# Nanobody changes against a DUF2795 domain-containing protein

The target was a DUF2795 domain-containing protein from Actinomycetes.

Target sequence: MAFQVTQVQKSLSGFDYPGSPQDLAHHAERQGAGSELVETLRGLKKDSFDGPSAVMQEFGARTRSAARTPEAV

Starting nanobody, numbered sequentially: EVQLVESGGGLVQPGGSLTLSCAASGFTVSSYHMAWYRQAPGKKRELVAGIAYYGVLLYDDSVKGRFTISRDNAKNSVYLQMNSLRAEDTAVYYCARDDDDDDNDDNDVWGQGTLVTVSS

Structure prediction before any mutation:
Amino acid sequence: MAFQVTQVQKSLSGFDYPGSPQDLAHHAERQGAGSELVETLRGLKKDSFDGPSAVMQEFGARTRSAARTPEAV
Amino acid sequence: EVQLVESGGGLVQPGGSLTLSCAASGFTVSSYHMAWYRQAPGKKRELVAGIAYYGVLLYDDSVKGRFTISRDNAKNSVYLQMNSLRAEDTAVYYCARDDDDDDNDDNDVWGQGTLVTVSS
Repeated sequence: MAFQVTQVQKSLSGFDYPGSPQDLAHHAERQGAGSELVETLRGLKKDSFDGPSAVMQEFGARTRSAARTPEAV
Repeated sequence: EVQLVESGGGLVQPGGSLTLSCAASGFTVSSYHMAWYRQAPGKKRELVAGIAYYGVLLYDDSVKGRFTISRDNAKNSVYLQMNSLRAEDTAVYYCARDDDDDDNDDNDVWGQGTLVTVSS
């Protein structure tokens, strides 16, 4: 299963955080997301998500680790 | 000791292909979310592609259809196949491990980076 970043972000647009995997899946389904993405969201292991970055992290996306790399030097 | 070592970067012509490799030590790649990021001069580090430990793949929109992330559990390695390369793909590419159950950045592991230059 492969998803694009904007596909996932659009499925969660307007969601009122925090929320559970079931809350996210229900919201994505109402937004018209495909069944593969809806079931992926429903199966997420974390109990609650505080924002869209936390959800994207479950898809293997990391955006907050820049401070731990040598690039800032 | 946990480490990630990227390799495979280099100079390539537009339209060309490269394969990046990320060799992991100290942990099993299939037990973690793994991803490739890139950073061009003067730009923020951005996601290129991710592979969740349970096999779901995520691609930045700009690389979908051109780049493919994969892993080889027997070699404990993650790969990024880059096709149809463009000047805009010029960046330092980083492999990263991420933990889906941890909101503490101390568990993140990054490689040193490998430079990809796409000459016009």

All structures and binding outcomes were computed, not measured.

## Alanine 52 to threonine

Ala52, in the binder's CDR2, only grazed target Glu58 and Phe59. With threonine, predicted binding was essentially unchanged, and the starting sequence remained the working design. Thr52 rested against Phe59, a contact that apparently added little.

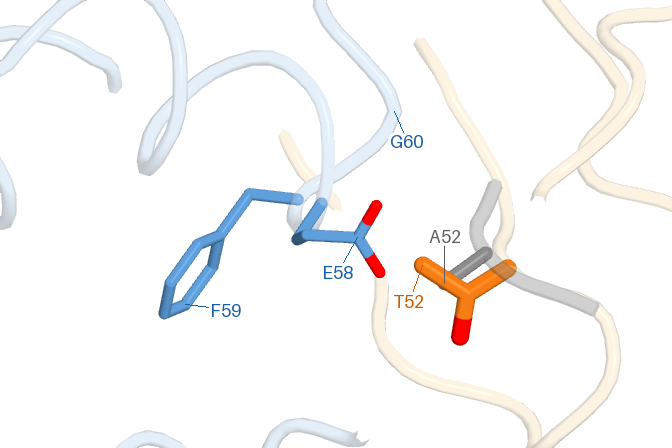
Alanine 52 (gray, old side chain) to threonine (orange, new), with target Glu58, Phe59 and Gly60 (blue). Here and below, any dashes link polar atoms that lie close in one sampled model; the discussion ignores those that don't recur across predictions.

## Valine 56 to tyrosine

Val56 of CDR2 nestled against target Phe3, Thr40 and Phe59. The tyrosine candidate was a far poorer predicted binder. It could not be placed reliably, but this largely nonpolar patch probably lacked room for a ring.

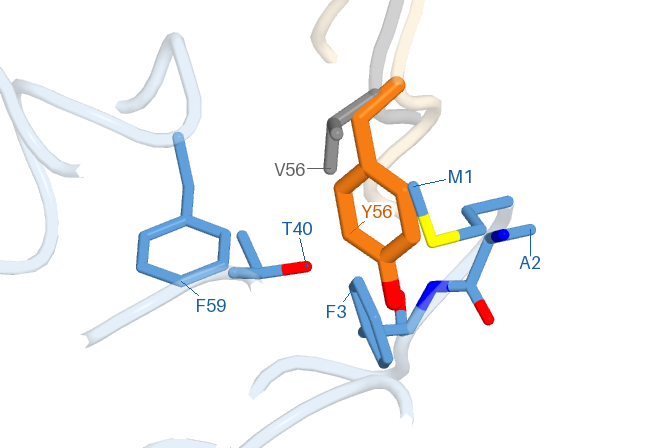
Valine 56 to tyrosine, overlaid on the earlier pose, with target Phe3, Thr40 and Phe59.

## Alanine 52 to valine

Valine replaced binder Ala52, which lightly touched target Glu58 and Phe59. Predicted binding was weaker, and the pose uncertain. Since similarly sized threonine was tolerated, the site may have suited a hydroxyl better than a second methyl.

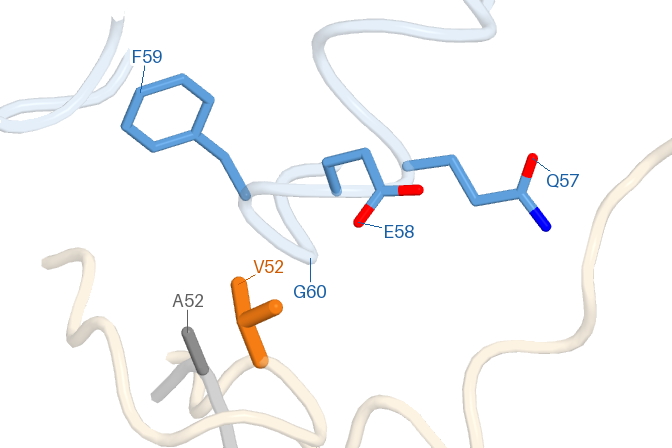
Alanine 52 to valine, with target Gln57 through Gly60.

## Aspartate 98 to glutamate

In CDR3, Asp98 lay against target Gln57 and Arg62, forming a hydrogen bond and a salt bridge, respectively. Glutamate made a poorer predicted binder. No dependable pose emerged, though the extra methylene may have pushed the charge out of position.

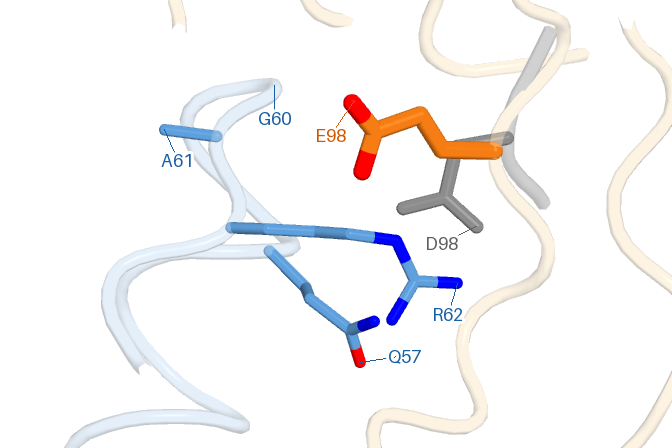
Aspartate 98 to glutamate, with target Gln57 and Arg62.

## Aspartate 105 to glycine

Asp105 of CDR3 also formed a salt bridge with target Arg62. Predicted binding was stronger with glycine, and this candidate became the working design. Gly105 only brushed Arg62, but binder Asp99 and Asp102 gained backbone hydrogen bonds to it. Added flexibility and one less charge perhaps let the acidic loop settle more favorably.

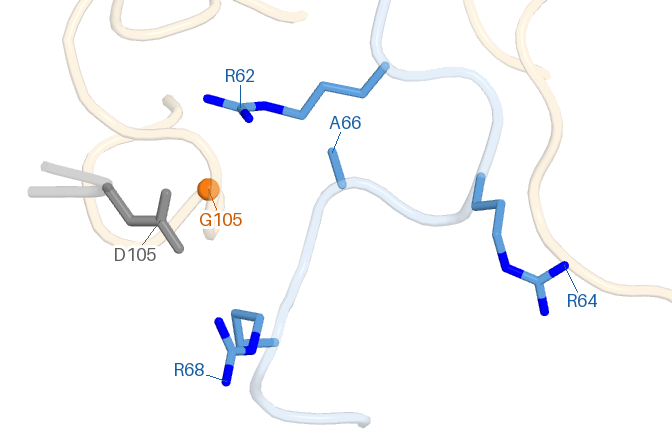
Aspartate 105 to glycine, with target Arg62, Arg64 and Arg68.

## Aspartate 101 to glycine

Asp101 of CDR3 now made only glancing contact with target Gln57. The glycine candidate was a poorer predicted binder, without a reliable pose. So faint a contact did not explain the loss.

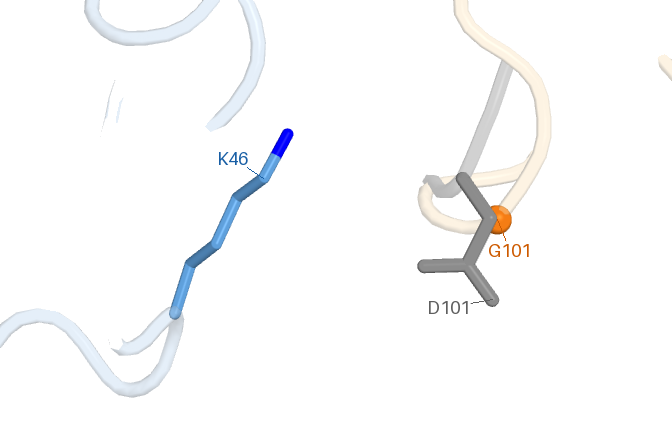
Aspartate 101 to glycine, with target Lys46.

## Aspartate 101 to leucine

The same binder aspartate, at the fringe of target Gln57, became leucine. Predicted binding was much weaker, and placement was again uncertain. With both small and bulky replacements disfavored, Asp101 may have supported the loop's shape or solvation.

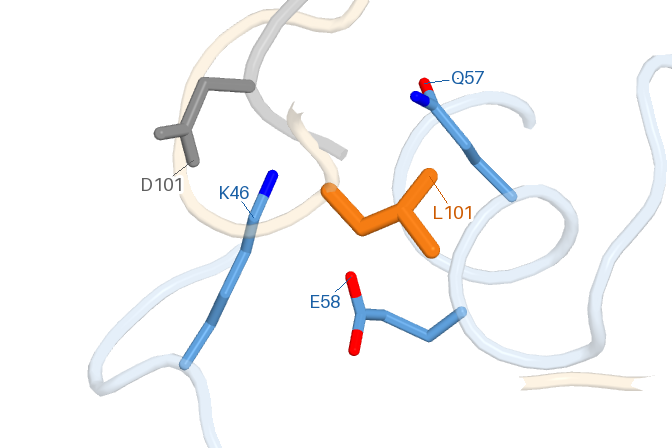
Aspartate 101 to leucine, overlaid on the earlier pose, with target Lys46, Gln57 and Glu58.

## Glycine 105 to tryptophan

Binder Gly105 scarcely reached target Arg62. Tryptophan there gave a far poorer predicted binder. Its contacts could not be assigned, but the large ring plausibly blocked a loop shape that glycine allowed.

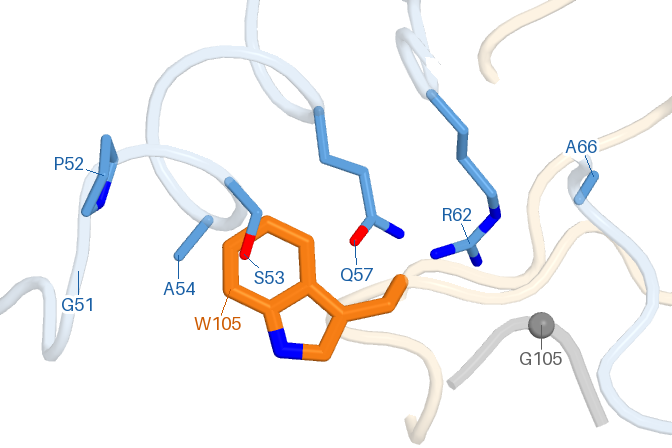
Glycine 105 to tryptophan, overlaid on the earlier pose, with target Gly51 through Ala54, Gln57 and Arg62.

## Valine 56 to tyrosine, with Gly105 present

Binder Val56, still against target Phe3, Thr40 and Phe59, was changed to tyrosine in the newer working design. Once more, predicted binding was much weaker, with no trustworthy pose. The CDR3 change had presumably done nothing to relieve crowding here.

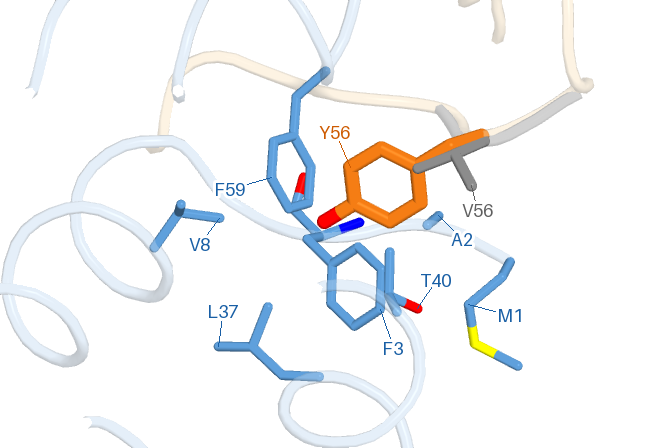
Valine 56 to tyrosine, overlaid on the earlier pose, with target Phe3, Val8, Leu37, Thr40 and Phe59.

## Aspartate 98 to phenylalanine

In the working design, binder Asp98 retained only a slight touch on target Arg62. Phenylalanine made a far better predicted binder and was carried forward.

The ring packed against target Ala61 and Arg62, probably supplying a broad surface where the charge had been doing little. Binder His33 gained a hydrogen bond to the backbone of target Gln57, while binder Asp103 hydrogen-bonded to Gln57 and formed a salt bridge with target Lys46. Binder Leu47 lost its packing against Ala61, and at Arg62 the binder gave up Asp108's packing and Asp99's backbone hydrogen bond.

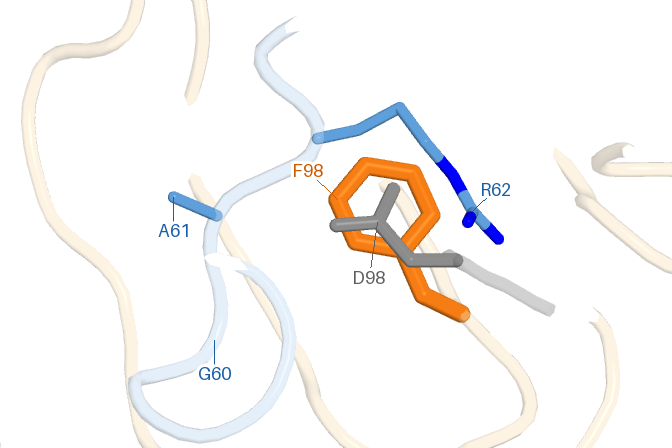
Aspartate 98 to phenylalanine, with target Gly60, Ala61 and Arg62.

## Glycine 55 to phenylalanine, tyrosine 59 to methionine and aspartate 100 to threonine

In CDR2, Gly55 grazed target Met1, while Tyr59 contacted target Ala2 and paired backbones with Phe3 and Val5. Asp100 of CDR3 made a backbone hydrogen bond to target Lys46 and lay near the like-charged Glu58. With all three changed, predicted binding was much weaker. The pose was unresolved, and no single change could be blamed.

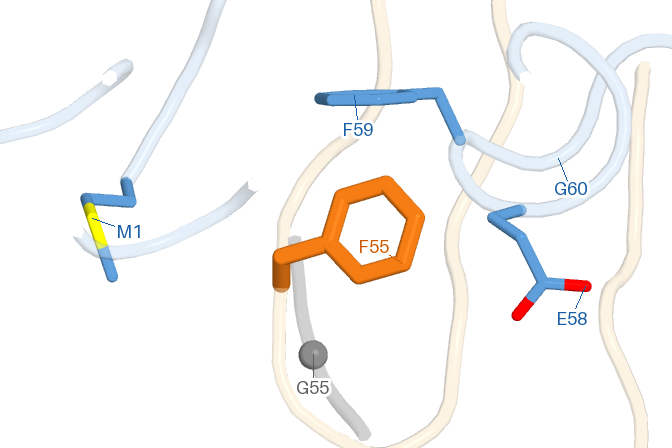
Glycine 55 to phenylalanine, overlaid on the earlier pose, with target Met1 and Glu58 through Gly60.

## Aspartate 106 to lysine

Asp106 of CDR3 leaned on target Arg68. Reversing its charge produced a poorer predicted binder. Lys106 held no lasting target contact, likely because the arginine repelled it.

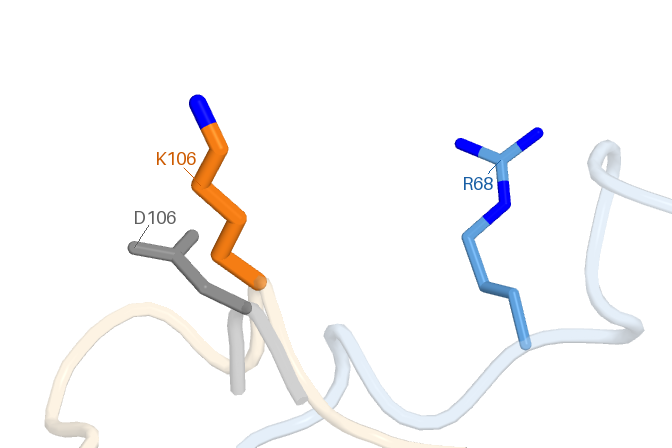
Aspartate 106 to lysine, with target Arg68.

## Alanine 52 to threonine, leucine 57 to isoleucine and asparagine 104 to tyrosine

Binder Ala52 skimmed target Glu58 through Gly60, and Asn104 of CDR3 skimmed target Ala66. Leu57 of CDR2 contacted target Ala2 and paired backbones with Met1 and Phe3. Predicted binding was stronger, and all three changes entered the working design.

Thr52 packed against target Phe59, Ile57 kept leucine's contacts, and Tyr104 lay against target Arg64. Binder Tyr54 gained packing with target Lys45 and a hydrogen bond to Glu58, while binder His33 lost its hydrogen bond to target Gln57 and its packing with Glu58 and Gly60. Added packing may have helped, but the changes' contributions could not be separated.

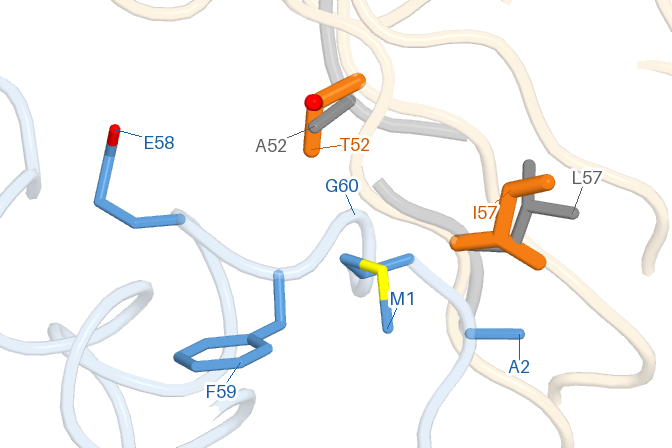
Leucine 57 to isoleucine and alanine 52 to threonine, with target Met1, Ala2 and Glu58 through Gly60.

## Tyrosine 104 to serine

Serine replaced the binder tyrosine lying against target Arg64. This candidate was a far poorer predicted binder. Ser104 found no steady partner, and binder Phe98 lost its packing against target Ala61, suggesting that the tyrosine also braced the loop.

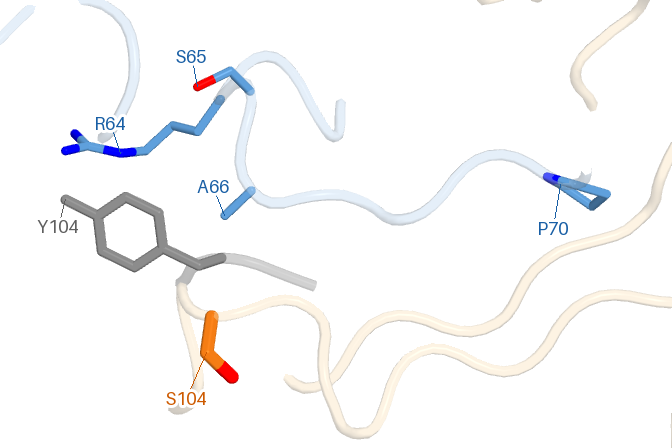
Tyrosine 104 to serine, with target Arg64, Ser65 and Ala66.

## Phenylalanine 98 to valine

Binder Phe98 covered target Ala61 and Arg62. With valine, predicted binding was much weaker. Val98 hardly reached target Gly60 and Arg62, and binder Tyr104 came off target Arg64. New contacts from binder His33 to target Gly60 and binder Asp99 to target Gln57 did not compensate. The two CDR3 rings appeared to support each other's placement.

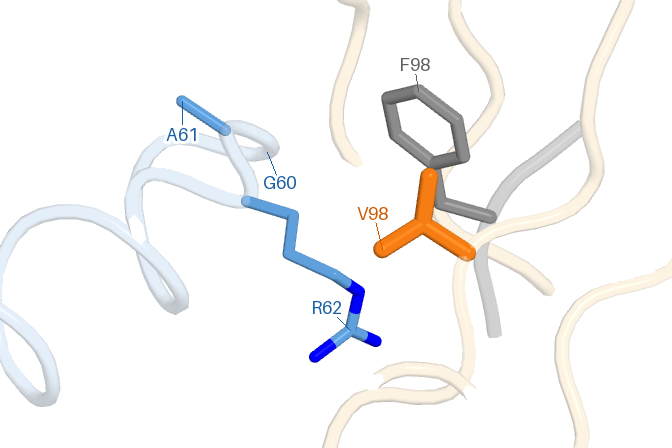
Phenylalanine 98 to valine, with target Gly60, Ala61 and Arg62.

## Aspartate 100 to proline

Binder Asp100 still made its backbone hydrogen bond to target Lys46, close to the target's acidic Glu58. The proline candidate was a better predicted binder and became the working design. Pro100 kept the bond, and probably helped by removing charge repulsion, perhaps also stiffening the loop.

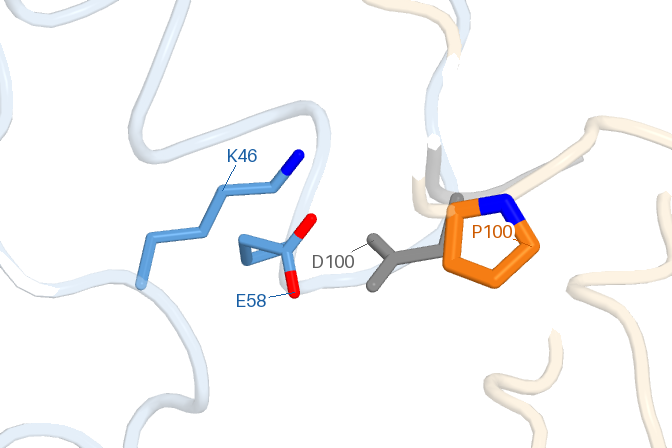
Aspartate 100 to proline, with target Lys46 and Glu58.

## Tyrosine 104 to methionine

Binder Tyr104 now both packed against and hydrogen-bonded to target Arg64, and paired backbones with target Ala66. Predicted binding was much weaker with methionine, which only brushed target Arg62 and Arg64. A flexible nonpolar chain apparently could not replace the flat ring and its hydroxyl.

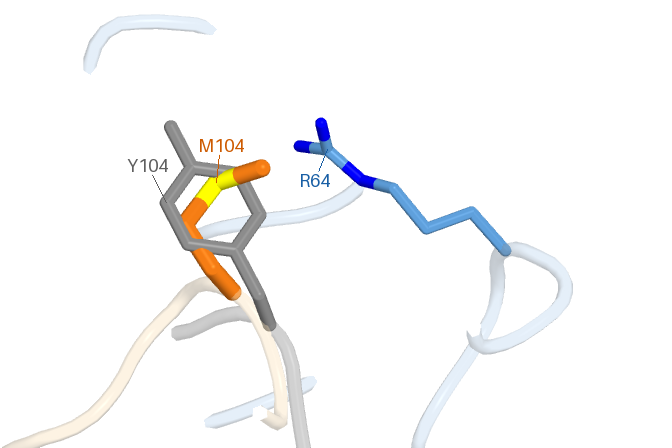
Tyrosine 104 to methionine, with target Arg64.

## The resulting design

The best design carried Thr52, Ile57, Phe98, Pro100, Tyr104 and Gly105. It was a far better predicted binder than the start, with a confidently modelled interface.

Final sequence: EVQLVESGGGLVQPGGSLTLSCAASGFTVSSYHMAWYRQAPGKKRELVAGITYYGVILYDDSVKGRFTISRDNAKNSVYLQMNSLRAEDTAVYYCARFDPDDDYGDNDVWGQGTLVTVSS

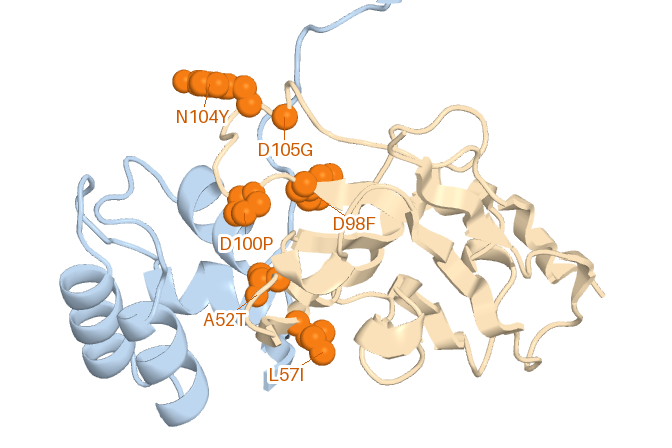
The final complex, with the target pale blue, the binder pale orange and the changed side chains as orange spheres.

## What the predictions favored

In CDR2, the predictions favored backbone pairing of Ile57 and Tyr59 with the target's N-terminal strand, with aliphatic Val56 and Leu58 against target Phe3 and Phe59. Binder position 52 accepted alanine or threonine. Binder Tyr54 and framework Tyr37 and Asp61 added hydrogen bonds, though these, like Leu58, were never varied.

In CDR3, they favored aromatic rings against the target's arginine-rich loop: phenylalanine at 98 for target Ala61 and Arg62, and tyrosine at 104 for target Arg64. Proline suited binder position 100, glycine 105 and aspartate 101. Binder Asp103, Asp106 and Asp108 supplied negative charges for target Lys46, Arg68 and Arg62, respectively.

On the binder, the predictions argued against bulky rings at 56 or 105, valine at 52, glycine or leucine at 101, a positive charge at 106, and giving up either CDR3 ring.